The target is a DUF7344 domain-containing protein from Halobacteria, possibly a single domain of it: MKELQKISLSLNDSFEALSNSRRRRVILLISRSKEPIPASDLAREIAANENQIDPNQVTGKQRSRVYIALIQSHLGLLDGLGVVEFDERAKLVAETDNTQPLANYIELLRRNCNVERGGT

The starting design is a 67-residue minibinder: SDRARRALRALVRRSDGNPPRLVFLFLEFVDDNDDDDAEEERELRRRLAEILERRGIHSLADIFRLQ

Folding the sequences together gives this model.
């Protein structure tokens, strides 16, 4: 008997998903939510993190720059790899079976290497 | 390219034979060089995957489950 497996990522696909700080932040944010998150909210959280400010201090310009990158590149890439589910019409992002394991790998990499000290 | 190969060789040395550390250093490297040629980054990813594959590592799960 063979169970249906969640989509298994090759090393190359894993590296593609993880090789961008904004994509890693998306994975972490989605892994922490039980509800789909609007792309605009993801953009605000990422912009806040990049500028080291509170999300309520993020300017429209700061958020817009991130939002454009998410919509034009990162969310489609993550969706195509099965890491998140991106509803392009609703602009909503939801977890898949691969989201939690990748988020865990991001955290384990941080702990095992003791190199990164950035806020989450 | 020759730049990607040199960069990867440096990362391998810094990893001290520790695959999770190699992956972390790679991610840090690509973050620091996010303006680089997308083709060069793809080549770096391919070479990294090849190094780990030769060591019997075929997914991130292999790295963390075997520890």

The site is largely helical. Target L11, F15, L18, Y105, L108 and L109 offer a hydrophobic surface to binder helices 2, 3 and 4, while target S19 and R24 provide polar partners. Every structure and binding effect here is computed by a structure prediction model, not measured.

All mutations are in the binder, and each candidate is built on the best design so far, called the baseline.

## Candidate 1

If the binder takes on F to A at position 24 and S to T at position 59, its engagement with the target will likely be enhanced. In helix 2, A24 keeps target C113 but gives up L109, suggesting that the ring is more bulk than this spot needs. Loop residue 59 still only grazes target L9 and L11. Both mutations enter the baseline.

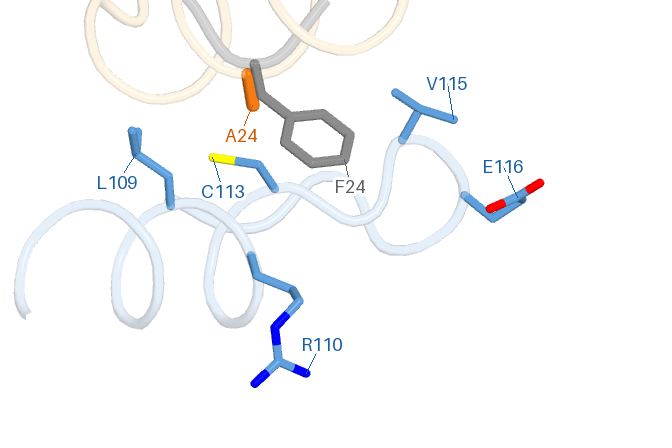
F to A at position 24 near target L109 and C113, with the old side chain gray, the new one orange and target residues blue. Throughout, dashed lines are the polar contacts of just the one model drawn; only those that persist from model to model count as bonds in the text.

## Candidate 2

Relative to the baseline, P to G at position 19, E to R at position 28 and A to Q at position 61 make the predicted interaction neither stronger nor weaker. Position 19 has no stable contact, R28 approaches the like-charged target R117, and Q61 brushes target Q5, K6 and Y105. The baseline stays.

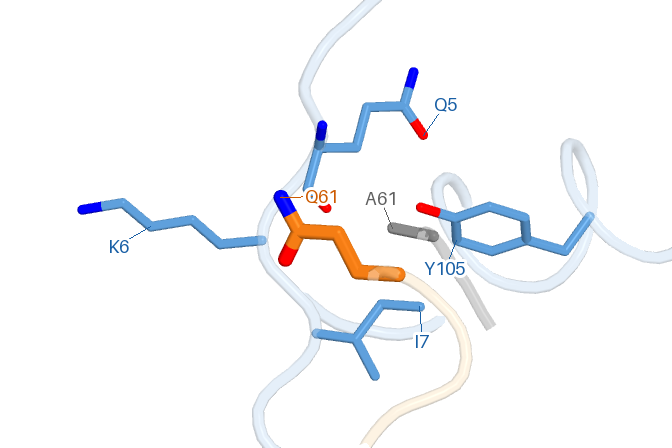
A to Q at position 61, beside target Q5, K6, I7 and Y105.

## Candidate 3

Combining F to L at position 26, R to T at position 45 and F to L at position 64 is a large predicted loss for binding. L26 lets go of target F15 and S19, T45 of target E16, and L64 of target L109. The smaller side chains seem unable to span the interface, and none is kept.

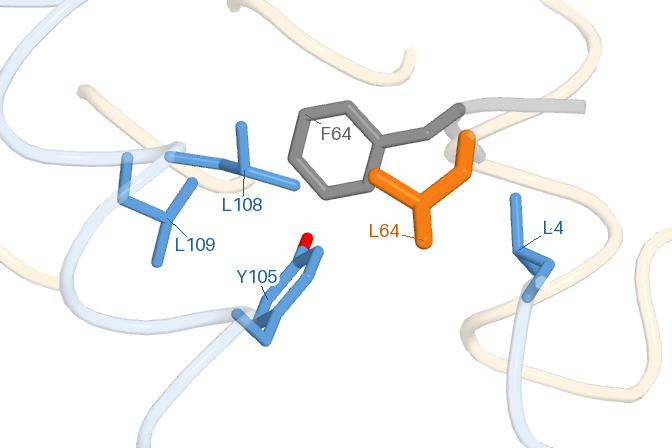
F to L at position 64, with target L4, Y105, L108 and L109.

## Candidate 4

For the variant with R to E at position 3 and A to Q at position 61, predicted affinity stays about level. Position 3, in helix 1, makes no lasting contact with either charge, and Q61 skims target Y105 as alanine does. The baseline is unchanged.

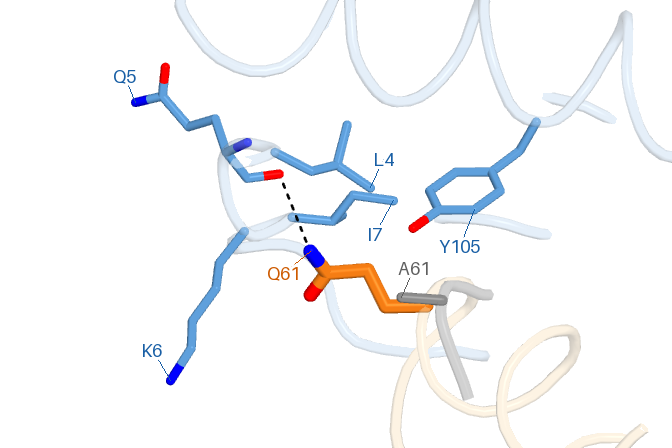
A to Q at position 61, with target L4 to I7 and Y105.

## Candidate 5

Following L to S at position 48, L to Q at position 60 and F to Y at position 64, the target is expected to be bound far worse. In the baseline, L48 rests on target F15, L60 on target S14 and Y105, and F64 on target Y105, L108 and L109. Added polarity plausibly spoils this packing, but the candidate cannot be placed reliably and is dropped.

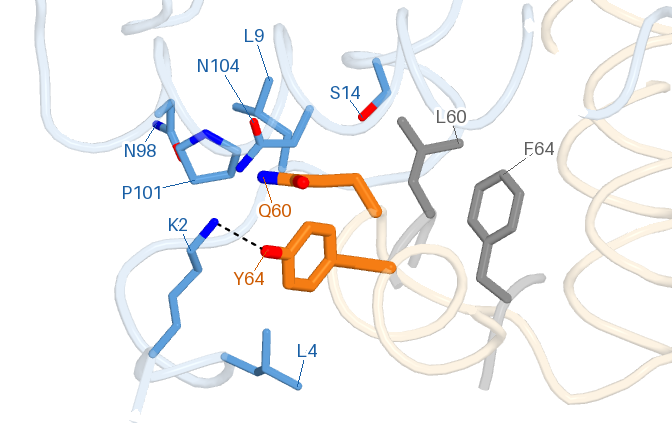
L to Q at position 60 and F to Y at position 64, with target L4, L9, S14 and P101.

## Candidate 6

With V to G at position 23, D to E at position 31, I to Q at position 57 and F to N at position 64, engagement will likely be severely impaired. G23 loses target F15 and L109, N64 leaves the patch around target Y105 for L4, and E31 lacks the salt bridge to target R24. Position 57 remains marginal. Lost hydrophobic cover and charge pairing may both contribute, and the baseline stands.

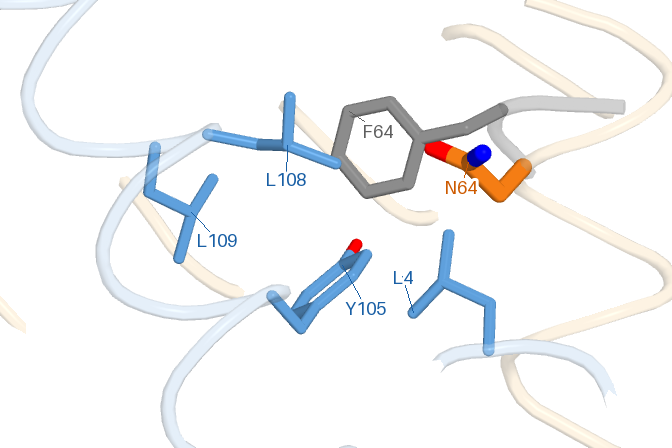
F to N at position 64, among target L4, Y105, L108 and L109.

## Candidate 7

Against the baseline, P to K at position 20 and A to E at position 49 make the modelled interaction weaker. K20 hardly reaches the target, while E49 adds target L11 to its contact with N12. A carboxylate beside leucine may cost more in lost hydration than it returns in packing. Neither mutation is kept.

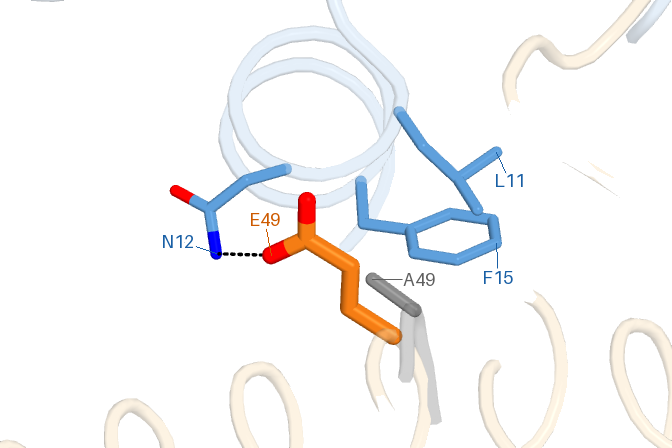
A to E at position 49, facing target L11, N12 and F15.

## Candidate 8

Together, R to M at position 21, L to A at position 52 and Q to K at position 67 are a heavy predicted loss. Of the original residues, only L52 sits firmly on the target, at L11 and F15, so shortening it is the likeliest cause. There is no dependable pose to confirm this, and the baseline holds.

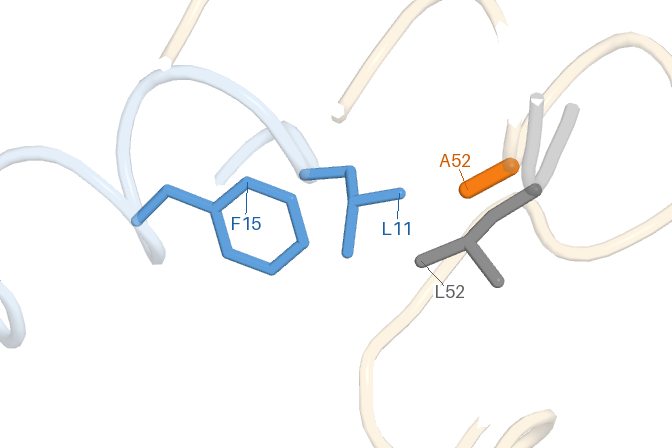
L to A at position 52, opposite target L11 and F15.

## Candidate 9

For the variant with F to Y at position 26 and L to Y at position 48, computed affinity falls sharply. Both original residues lie against target F15, where the pair of tyrosines may be too bulky or polar. The placement is too uncertain to blame either one, and the pair is discarded.

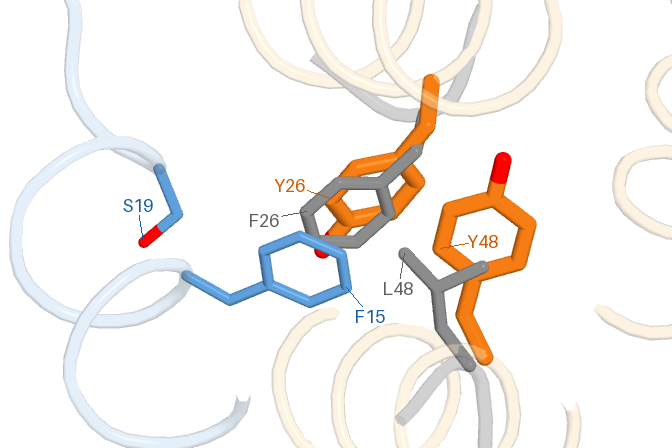
F to Y at position 26 and L to Y at position 48, around target F15 and S19.

## Candidate 10

Following D to G at position 16, R to G at position 46 and A to Q at position 61, the target is predicted to be bound better. The direct contacts explain little: G16 has no stable partner, G46 grazes target N12, and Q61 grazes target K6, I7 and Y105. Elsewhere, binder A49 gains target F15, and binder H58 forms a backbone-to-backbone hydrogen bond with target L11, suggesting a closer seating. All three mutations carry forward.

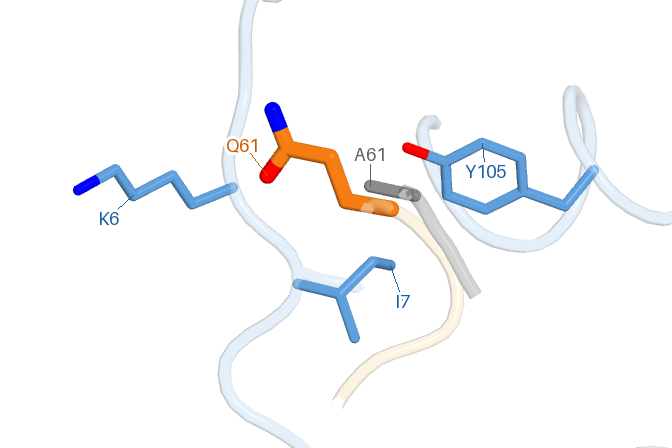
A to Q at position 61, near target K6, I7 and Y105.

## Candidate 11

If the binder takes on E to D at position 41 and L to Q at position 60, engagement will likely be greatly impaired. The shorter D41 loses the hydrogen bond to target S19. Q60 gains one to target S14 and still meets Y105, but an amide may replace leucine poorly beside that ring. Neither is adopted.

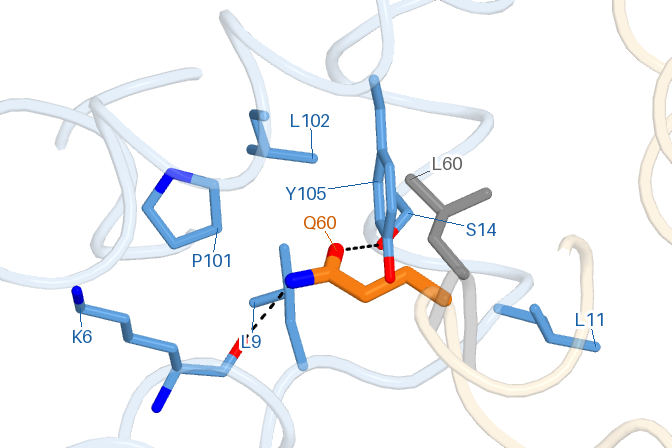
L to Q at position 60, with target L11, S14 and Y105.

## Candidate 12

Relative to the baseline, A to L at position 24 and F to E at position 26 make the predicted interaction much weaker. Leucine returns bulk beside target C113, and glutamate puts charge where a ring covers target F15 and S19. Either could hurt, and no trustworthy pose emerges. The baseline remains.

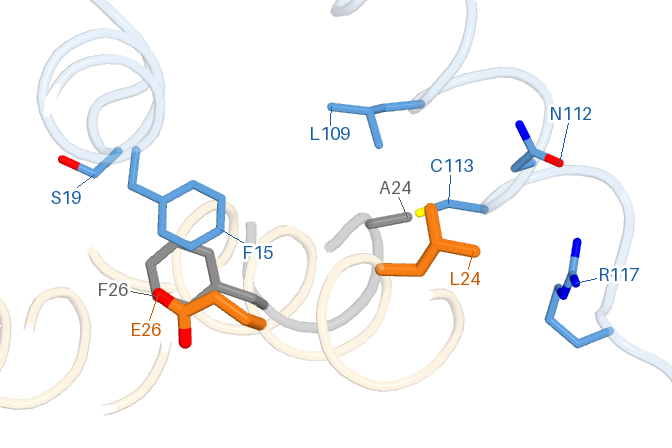
A to L at position 24 and F to E at position 26, with target F15, S19, L109 and C113.

## Candidate 13

The set of F to Y at position 26, A to P at position 38, E to R at position 50 and Q to R at position 61 is a predicted gain. In helix 4, R61 hydrogen-bonds to the backbone of target L4 and lies along L4, K6 and Y105. Y26 retains target F15 and S19, while P38 and R50 have no stable contacts. Arginine's reach probably helps, even as binder E41 loses its bond to target S19. All four join the baseline.

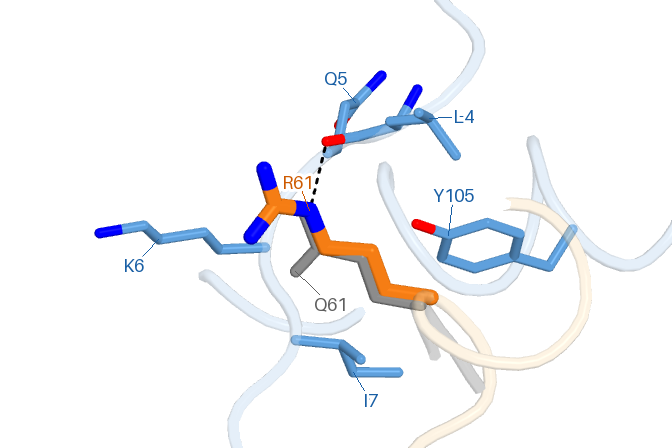
Q to R at position 61, alongside target L4, K6 and Y105.

## Candidate 14

For the variant with R to E at position 3 and A to V at position 49, expected affinity falls. E3 stays off the interface, and V49 meets the same target L11, N12 and F15 as alanine. Binder H58 and I57 lose their hold on target L11, however, so the larger side chain may wedge the surfaces apart. The baseline is retained.

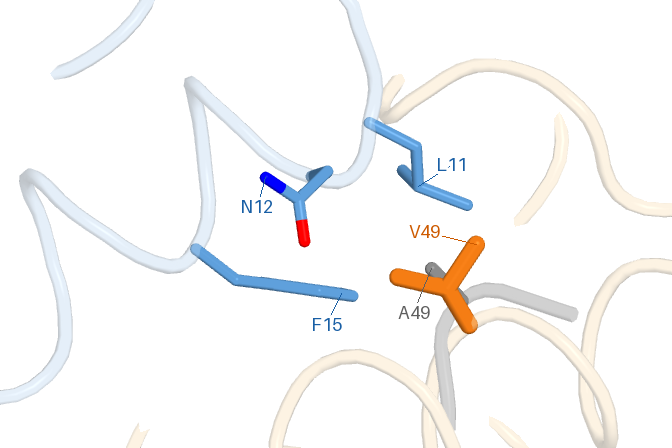
A to V at position 49, against target L11, N12 and F15.

## Candidate 15

Following R to E at position 14, A to V at position 24, L to V at position 27 and A to L at position 49, modelled binding is far worse. E14 has no regular partner, V24 trades target N112 for L109, and V27 trades target L18 for R24. L49 keeps its neighbours, but binder L52, I57 and H58 lose their packing or bonding to target L11. Crowding at 49 is again plausible, though not isolated. Nothing carries forward.

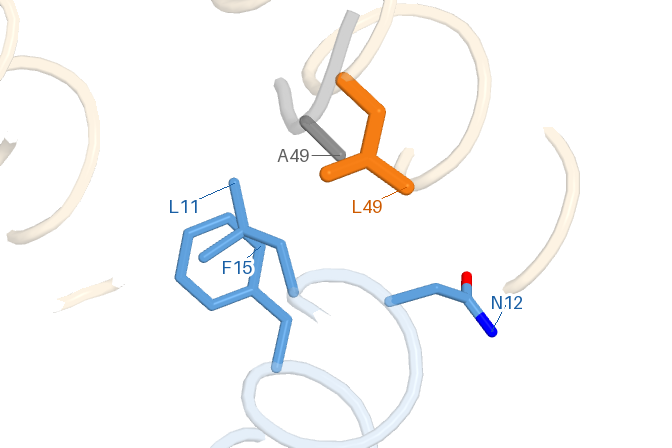
A to L at position 49, next to target L11, N12 and F15.

## Candidate 16

With R to L at position 21 and R to A at position 61, engagement will likely be impaired. Position 21 gives up only glancing contacts, whereas A61 loses the hydrogen bond to target L4 and the close packing around it. This points to R61 as the more useful arginine, and the baseline keeps both.

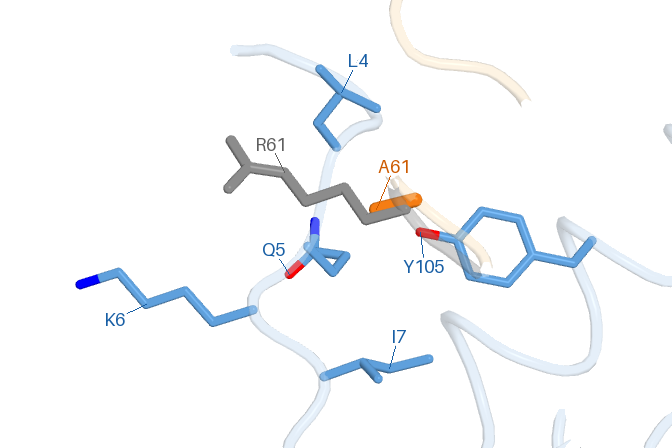
R to A at position 61, by target L4, Q5, K6 and Y105.

## Candidate 17

Relative to the baseline, V to M at position 30 and I to L at position 57 make the predicted interaction stronger. M30 still rests on target S19, and L57 touches target L11 more lightly. The benefit may be indirect: binder R45 gains packing on target N12 and a salt bridge to E16, and binder I63 reaches target L11. Both mutations are kept.

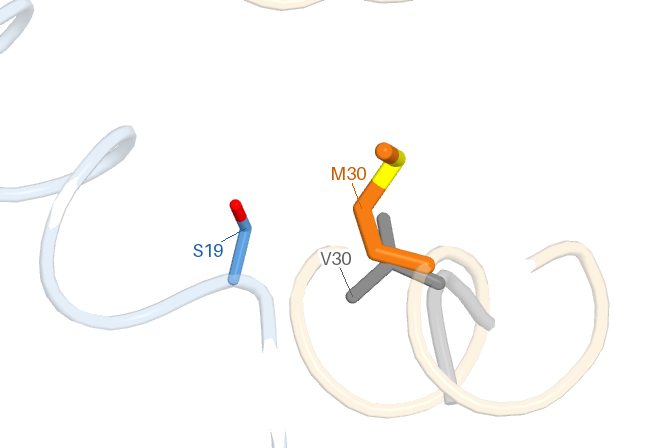
V to M at position 30, beside target S19.

## What the target wants

Candidate 17 is the best overall, predicted to bind far better than the start: SDRARRALRALVRRSGGNPPRLVALYLEFMDDNDDDDPEEERELRGRLARILERRGLHTLRDIFRLQ

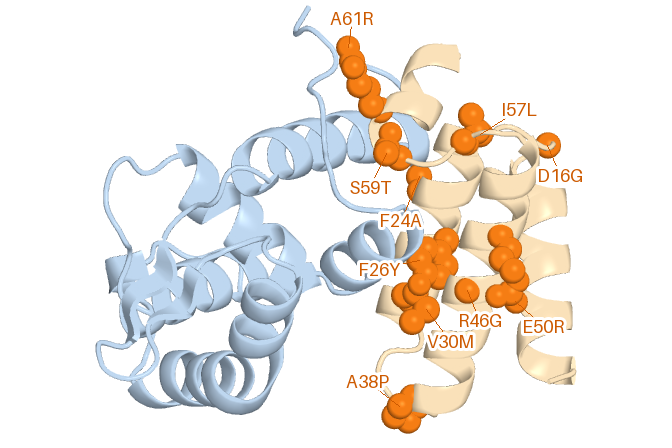
The final complex, with the target pale blue, the binder pale orange and side chains that differ from the start as orange spheres.

The predictions favor hydrophobic binder residues V23, L27, L48 and L52 over target L11, F15 and L18, an aromatic ring at 26, and L60 and F64 against the patch around target Y105. Around this core, they favor binder D31 paired with target R24, binder R45 with target E16, a long arginine at 61 reaching the backbone of target L4, and the backbone of binder H58 bonded to that of target L11.

They also favor keeping positions 24 and 49 as small as alanine, and avoiding shortened or strongly polar side chains in the core. Because every candidate combines mutations, these preferences for individual positions remain inferences.